Engineer: A phenylalanine sits on a target helix, in the middle of the site, between a pair of arginines and a nonpolar stretch. The target is an Hpt domain-containing protein from an unclassified Sarcina, possibly just one domain of it, and the binder is a nanobody.

Target sequence: MGLTISEFYSRTGGNYQEVISHLADEKRVARFLKMFLSDPSFESLEEALEQGNVQEAFRAVHTLKGVCLNMGFSGLYKECNKVTEDLRSGNLEAGMQNMPALRQRYRSIVESIGQLDQV

Starting nanobody: EVQLLESGGGLVQPGGSLRLSCAASGRVSSIWIMAWFRQAPGKERELVSEIERSGSTHYADSVKGRFTISRDNSKNTLYLQMNSLKPEDTAVYYCNALYIDDSYSGFYWGQGTLVTVSS

Computed backbone of the complex, before any changes:
């Protein structure tokens, strides 16, 4: 009862055809999705925001945005871009106000990766 | 600017060995994954092996047990030890890396190094 990779991208609002063109095959896409689970950028972003460290929060979300671009996570990419631009201008309050939508997209992706077919 | 520079190709008899190297520029911490691809004349480029920043490795079935991928972070260099070479291994071998950080985002390719396995 697991998700196919195509279903994963449809559910999470991503561009599967773009991603597979870069990664060559579906097995490699699956490995990259699993590798995303160990990427520290989201946790680093949360920690930096909790500490009020705008510079580190910017670095973390900008990195997460880059991961999203390469993995075809279009929905999360858009939310990361909003927070990236808020923090680039030094506006911590605006960045924090945009975090709930980012968190929702992130959690959806992580949950969906956990539901991928394991065969 | 990111640069990947392959070396170590050459002419070798079936059953022989070669070690390929790929010197990478840029920050080691920005490299999410490194890989070797190969392209034989008239064929599509194919993944040979890859190594994640965690150290986890993956191999194409056609090279398992014969090829070993490794990485030396102190030199920022990727290696491919190729043993028990067969004529079917004849190809141009390309170094490939995914860089993601606050300055670089995307896949980068070397120019390739030719491996010829022939009597």
């Amino acid at each position: 009862m697991g998700l196919t990779i195509s279903e994963f991208y449809s559910r999470t609002g991503g561009n599967y055809q773009e991603v597979i063109s870069h990664l060559a095959d579906e097995k490699r896409v699956a490995r990259f999705l699993k590798m995303f689970l160990s990427d520290p950028s989201f946790e680093s972003l949360e920690e930096a925001l909790e500490q009020g460290n705008v510079q580190e929060a910017f670095r973390a979300v900008h990195t997460l945005k880059g991961v999203c671009l390469n993995m075809g996570f279009s929905g999360l990419y858009k939310e990361c871009n909003k927070v990236t631009e808020d923090l680039r201008s030094g506006n911590l309050e605006a960045g924090m106000q945009n975090m709930p939508a980012l968190r929702q997209r992130y959690r959806s992706i992580v949950e969906s990766i956990g539901q991928l077919d394991q065969v | 600017e990111v640069q990947l520079l392959e070396s170590g190709g050459g002419l070798v008899q079936p059953g022989g060995s070669l070690r390929l190297s790929c010197a990478a520029s840029g920050r080691v911490s920005s490299i999410w994954i490194m890989a070797w691809f190969r392209q034989a004349p008239g064929k599509e480029r194919e993944l040979v092996s890859e190594i994640e920043r965690s150290g986890s490795t993956h191999y194409a079935d056609s090279v398992k047990g014969r090829f070993t991928i490794s990485r030396d972070n102190s030199k920022n260099t990727l290696y491919l030890q190729m043993n028990s070479l067969k004529p079917e291994d004849t190809a141009v071998y390309y170094c490939n890396a995914l860089y993601i950080d606050d300055s670089y985002s995307g896949f980068y390719w070397g120019q390739g190094t030719l491996v010829t396995v022939s009597s």

Analyst: Numbering runs sequentially along each chain, without an antibody scheme. That phenylalanine is target Phe32, and the arginines are Arg28 and Arg31. All structures and outcomes here are computed, with no experimental confirmation.

Engineer: How does Glu52Gln, in the binder's CDR2, alter the interaction?

Analyst: It leaves the predicted interaction about the same. Glutamine rests against target Met35 just as glutamate does, so the charge seems dispensable in this setting. The starting design remains the running best.

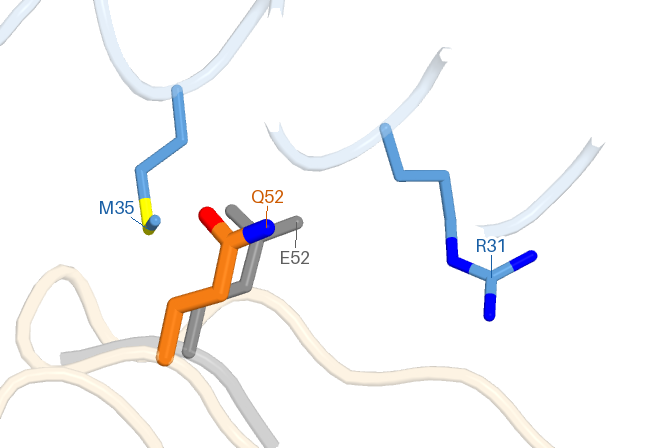
Glu52Gln beside target Arg31 and Met35, with the old side chain gray, the new one orange and target residues blue. Each close-up shows one of several predicted models, with close polar atoms joined by dashes; a bond that most other predictions lack is treated as absent in the text.

Engineer: Gain, loss or no change from Ala35Met in CDR1 with Ile100Tyr in CDR3?

Analyst: A large predicted loss. Binder Ala35 only grazes target Arg28, while Ile100 lies against target Gly66 and Val67. The variant has no reliable pose. Both substitutions add bulk and may crowd the interface, but neither can be blamed individually.

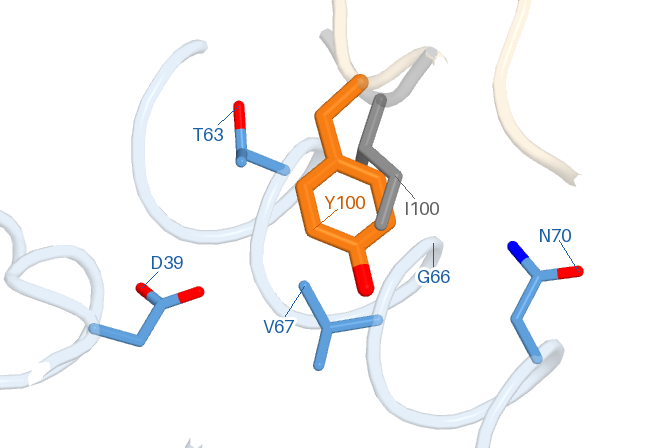
Ile100Tyr with target Asp39, Thr63, Gly66, Val67 and Asn70.

Engineer: Should Ile33Met, in CDR1, be considered a downgrade from the running best?

Analyst: No, it is predicted to be a lateral move. Either side chain covers target Phe32, and binder Ile100 picks up a contact with target Asn70. A flexible nonpolar residue apparently serves as well as a branched one. Ile33 stays.

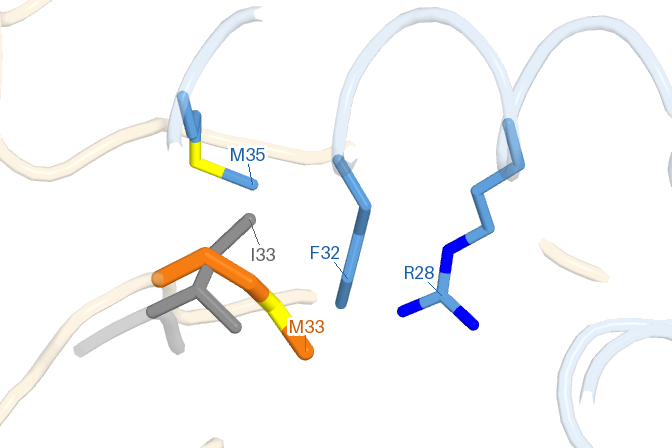
Ile33Met near target Arg28, Phe32 and Met35.

Engineer: What does Ser105Phe, in CDR3, do to the interaction?

Analyst: It greatly diminishes the predicted interaction. Serine hydrogen-bonds to target Asn70, whereas the phenylalanine variant cannot be placed with confidence. The ring cannot make that bond and is probably too large for the space beside the helix.

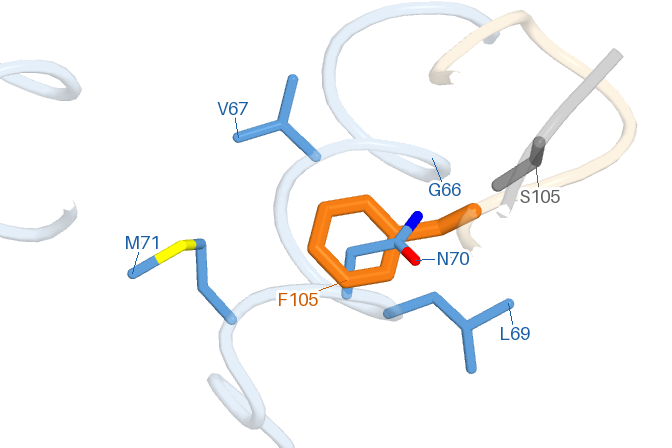
Ser105Phe laid onto the earlier design's pose, with target Gly66, Val67, Leu69, Asn70 and Met71.

Engineer: Is Leu98Phe, in CDR3, a gain, a loss or no change?

Analyst: A predicted gain, making it the running best. Both residues contact target Phe32 and Asn70, but an aromatic ring plausibly fills that space more fully. Binder Asp102 adds a backbone hydrogen bond to target Thr63. The improvement comes despite binder Arg53 losing its salt bridge to target Asp39, and Ile100 its contact with target Gly66.

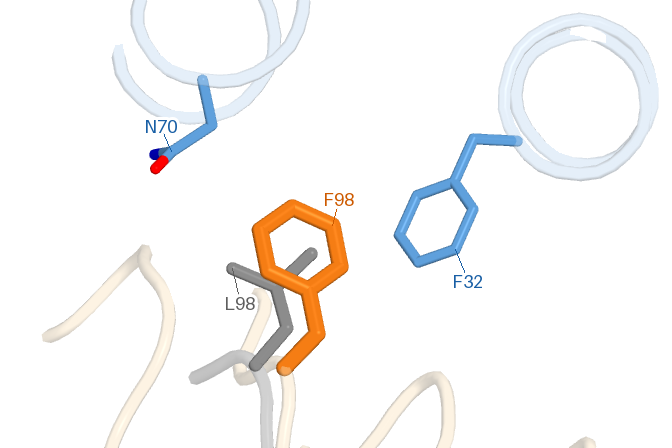
Leu98Phe with target Phe32 and Asn70.

Engineer: Would Ile33Leu together with Glu52Asp be a downgrade?

Analyst: No, the pair is predicted to be about level, and it is not kept. Leucine preserves the contacts that binder Ile33 now has with target Phe32 and Met35. The shorter aspartate hardly reaches Met35, which suggests that close packing from position 52 is not essential here.

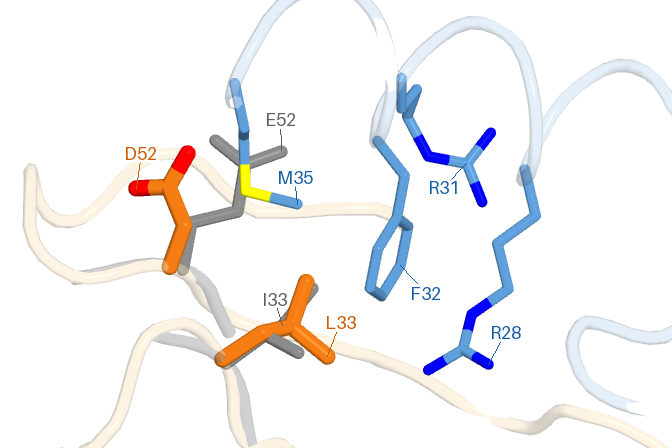
Ile33Leu and Glu52Asp near target Arg28, Arg31, Phe32 and Met35.

Engineer: How do Ser105Arg and Gly106Ser, both in CDR3, change the interaction?

Analyst: Together they sharply weaken it in the prediction. Binder Ser105 sits against target Gly66 in the running best, but arginine finds no stable partner. Ser106 packs against and hydrogen-bonds to target Asn70, which glycine only brushes, while binder Glu50 stops packing against target Arg28. The new bond does not rescue the pair, and the damage could come from either substitution.

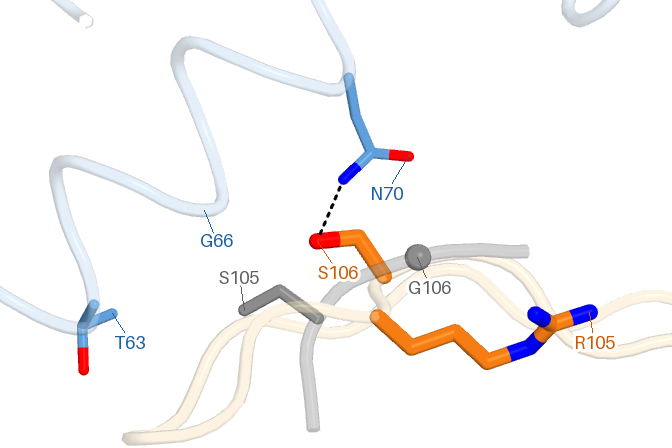
Ser105Arg and Gly106Ser with target Thr63, Gly66 and Asn70.

Engineer: Gain, loss or no change from Glu50Asp, in CDR2?

Analyst: A computed gain, and it joins Phe98 in the running best. Aspartate keeps the salt bridges to target Arg28 and Arg31, although it and binder Phe37 no longer pack against Arg28. Binder Glu52 now forms its own salt bridge to Arg31. The shorter acid may let the arginines settle where both carboxylates can engage them.

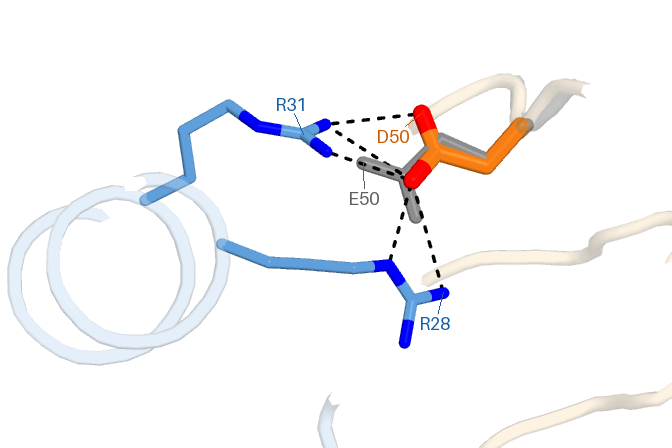
Glu50Asp with target Arg28 and Arg31.

Engineer: Should Ile100Val with Ser105Asn count as a downgrade?

Analyst: No, a predicted upgrade, and both carry forward. Valine keeps isoleucine's contact with target Val67. Asparagine lies against target Gly66 as serine does, and adds hydrogen bonds to target Asn70 and the backbone of Thr63. Its amide, which can both donate and accept, is an appealing explanation, but this variant does not separate the two substitutions.

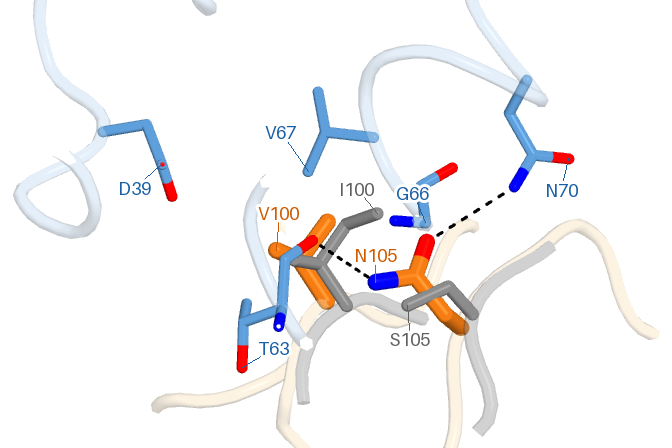
Ile100Val and Ser105Asn with target Asp39, Thr63, Gly66, Val67 and Asn70.

Engineer: How does Glu52Phe affect the interaction?

Analyst: The predicted interaction is much diminished. The ring packs against target Arg31 and Met35, and binder Phe107 gains a contact with target His22, but the salt bridge to Arg31 is gone. That bridge may matter now that Asp50 is present; the harmless glutamine substitution belongs to a design without it. The ring's bulk could also be responsible.

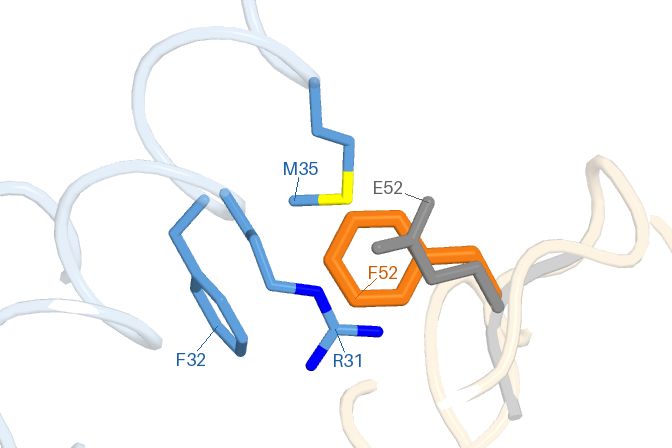
Glu52Phe near target Arg31, Phe32 and Met35.

Engineer: Does His58Tyr, in CDR2, bring a gain, a loss or no change?

Analyst: No real change is predicted. Histidine leans on target Arg31, while tyrosine scarcely meets it, so this contact probably contributes little. The running best keeps His58.

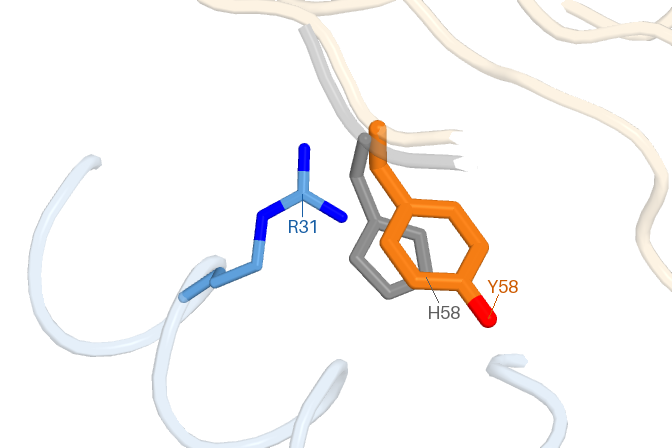
His58Tyr beside target Arg31.

Engineer: Is Phe98Leu a downgrade from the running best?

Analyst: Yes, a predicted downgrade. Leucine retains the contact with target Phe32 but loses Asn70, and binder Asp102 loses its salt bridge to target Arg59. Phenylalanine thus comes out ahead in two different backgrounds, perhaps because it helps seat the whole CDR3 loop. Phe98 stays.

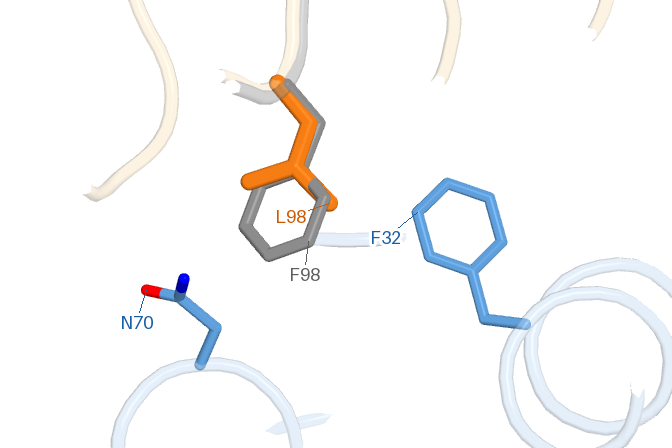
Phe98Leu with target Phe32 and Asn70.

Engineer: What happens to the interaction with Val100Arg?

Analyst: It is predicted to be far weaker. Valine simply touches target Val67. Arginine also reaches target Asp39, Pro40 and Thr63, with a salt bridge to Asp39 and a hydrogen bond to Ser41. Binder Phe37, Asp102 and Phe107 gain contacts with target Ala24, His62 and His22 respectively, while binder Ile33 loses target Met35.

The added contacts do not explain the result. Fitting a long, charged side chain beside Val67 may cost more in strain and lost hydration than it returns.

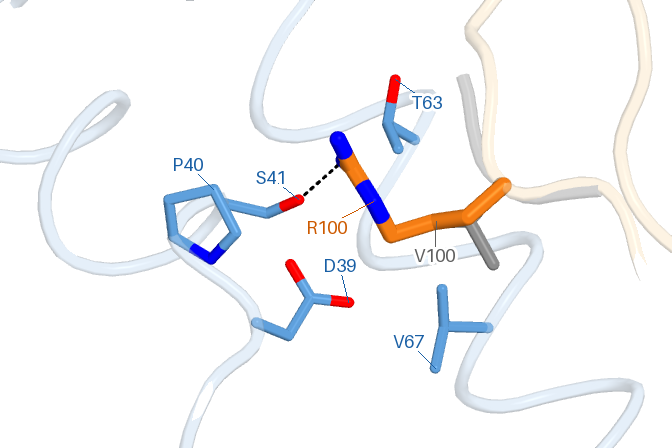
Val100Arg with target Asp39, Pro40, Ser41, Thr63 and Val67.

Engineer: Gain, loss or no change from Gly106Lys?

Analyst: A predicted loss. Like glycine, lysine hardly touches target Asn70. Binder Trp32 gains a contact with target Phe32 and binder Asn105 a backbone hydrogen bond to Asn70, but binder Asp102 loses its salt bridge to target Arg59. The effect looks indirect, possibly through the loop's shape.

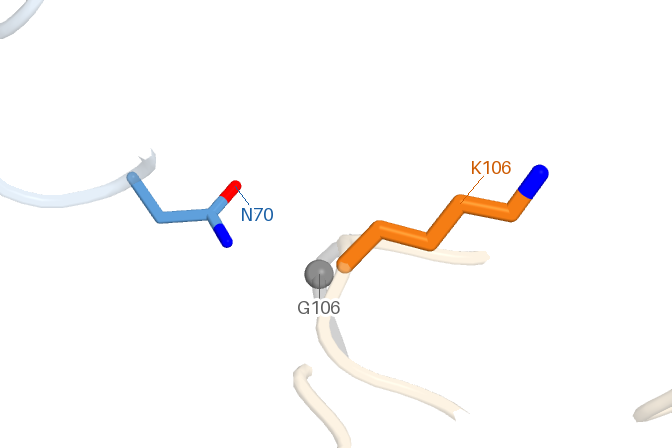
Gly106Lys beside target Asn70.

Engineer: Should Gly106Tyr be considered a downgrade?

Analyst: Yes, a large one in the prediction. Tyrosine also makes only glancing contact with target Asn70. Binder Trp32 again reaches target Phe32, but binder Asn105 loses its hydrogen bonds to Asn70 and the Thr63 backbone. Every variant replacing Gly106 fares worse, so glycine may allow a backbone conformation that positions its neighbors.

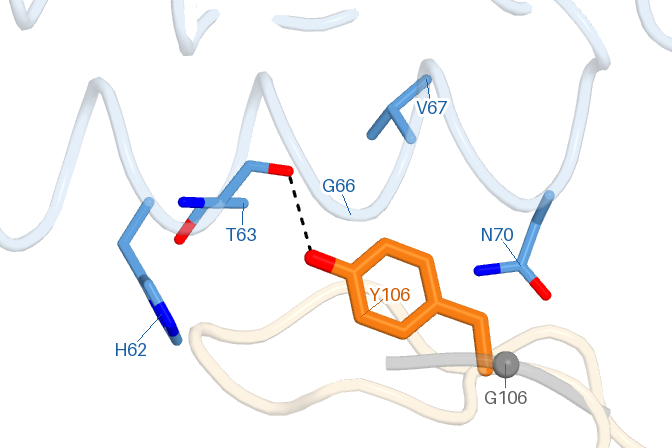
Gly106Tyr with target His62, Thr63, Gly66, Val67 and Asn70.

Engineer: How does Asn105Asp alter the interaction?

Analyst: It diminishes the predicted interaction. Aspartate keeps the hydrogen bond to target Asn70 but loses both the contact with Gly66 and the bond to the Thr63 backbone. The two side chains are similar in size, so the likely difference is that a carboxylate cannot donate a hydrogen bond to a backbone carbonyl. Asn105 stays.

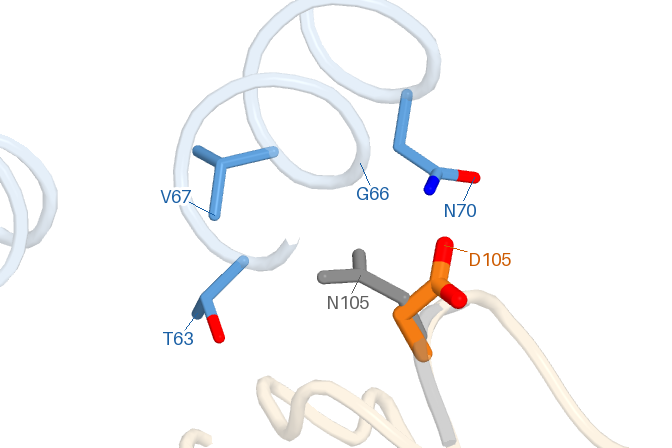
Asn105Asp with target Thr63, Gly66, Val67 and Asn70.

Engineer: Which design is best overall?

Analyst: The one carrying Glu50Asp, Leu98Phe, Ile100Val and Ser105Asn. It is predicted to be far better than the start, with a confidently modelled interface.

Its sequence: EVQLLESGGGLVQPGGSLRLSCAASGRVSSIWIMAWFRQAPGKERELVSDIERSGSTHYADSVKGRFTISRDNSKNTLYLQMNSLKPEDTAVYYCNAFYVDDSYNGFYWGQGTLVTVSS

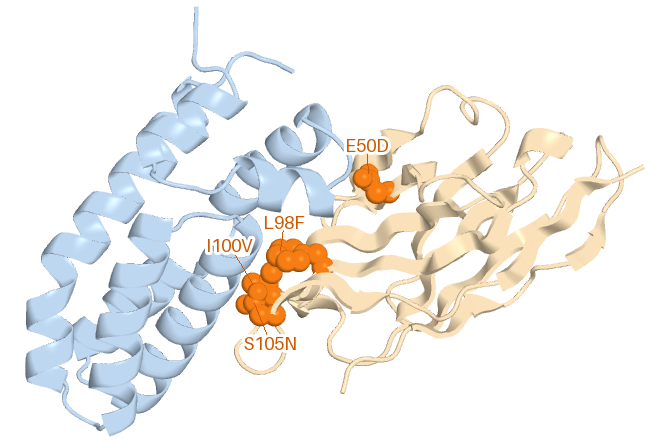
The whole final complex, with the target pale blue, the binder pale orange and side chains that differ from the start as orange spheres.

Engineer: What does this target want from a binder?

Analyst: The predictions favor nonpolar cover over its central patch. Binder Ile33, Phe98 and Phe107 surround target Phe32, while binder Trp32 spans target Met35, Phe36, Asp39 and Val67. Position 98 does better with phenylalanine than leucine, and position 33 tolerates methionine or leucine. Position 100 suits a compact nonpolar residue against target Val67. Trp32 and Phe107 are never varied, so their importance is inferred from contacts alone.

Around that patch, the predictions favor acids facing the target's arginines: binder Asp50 for Arg28 and Arg31, Glu52 for Arg31, and the untested Asp102 for Arg59. They also favor a small, neutral hydrogen-bonding residue at binder position 105, with asparagine linking target Thr63 and Asn70, and glycine next to it at 106.

They argue against large side chains at binder positions 100, 105 and 106, a negative charge at 105, and phenylalanine at 52. Extra contacts alone do not make a better predicted design against this target.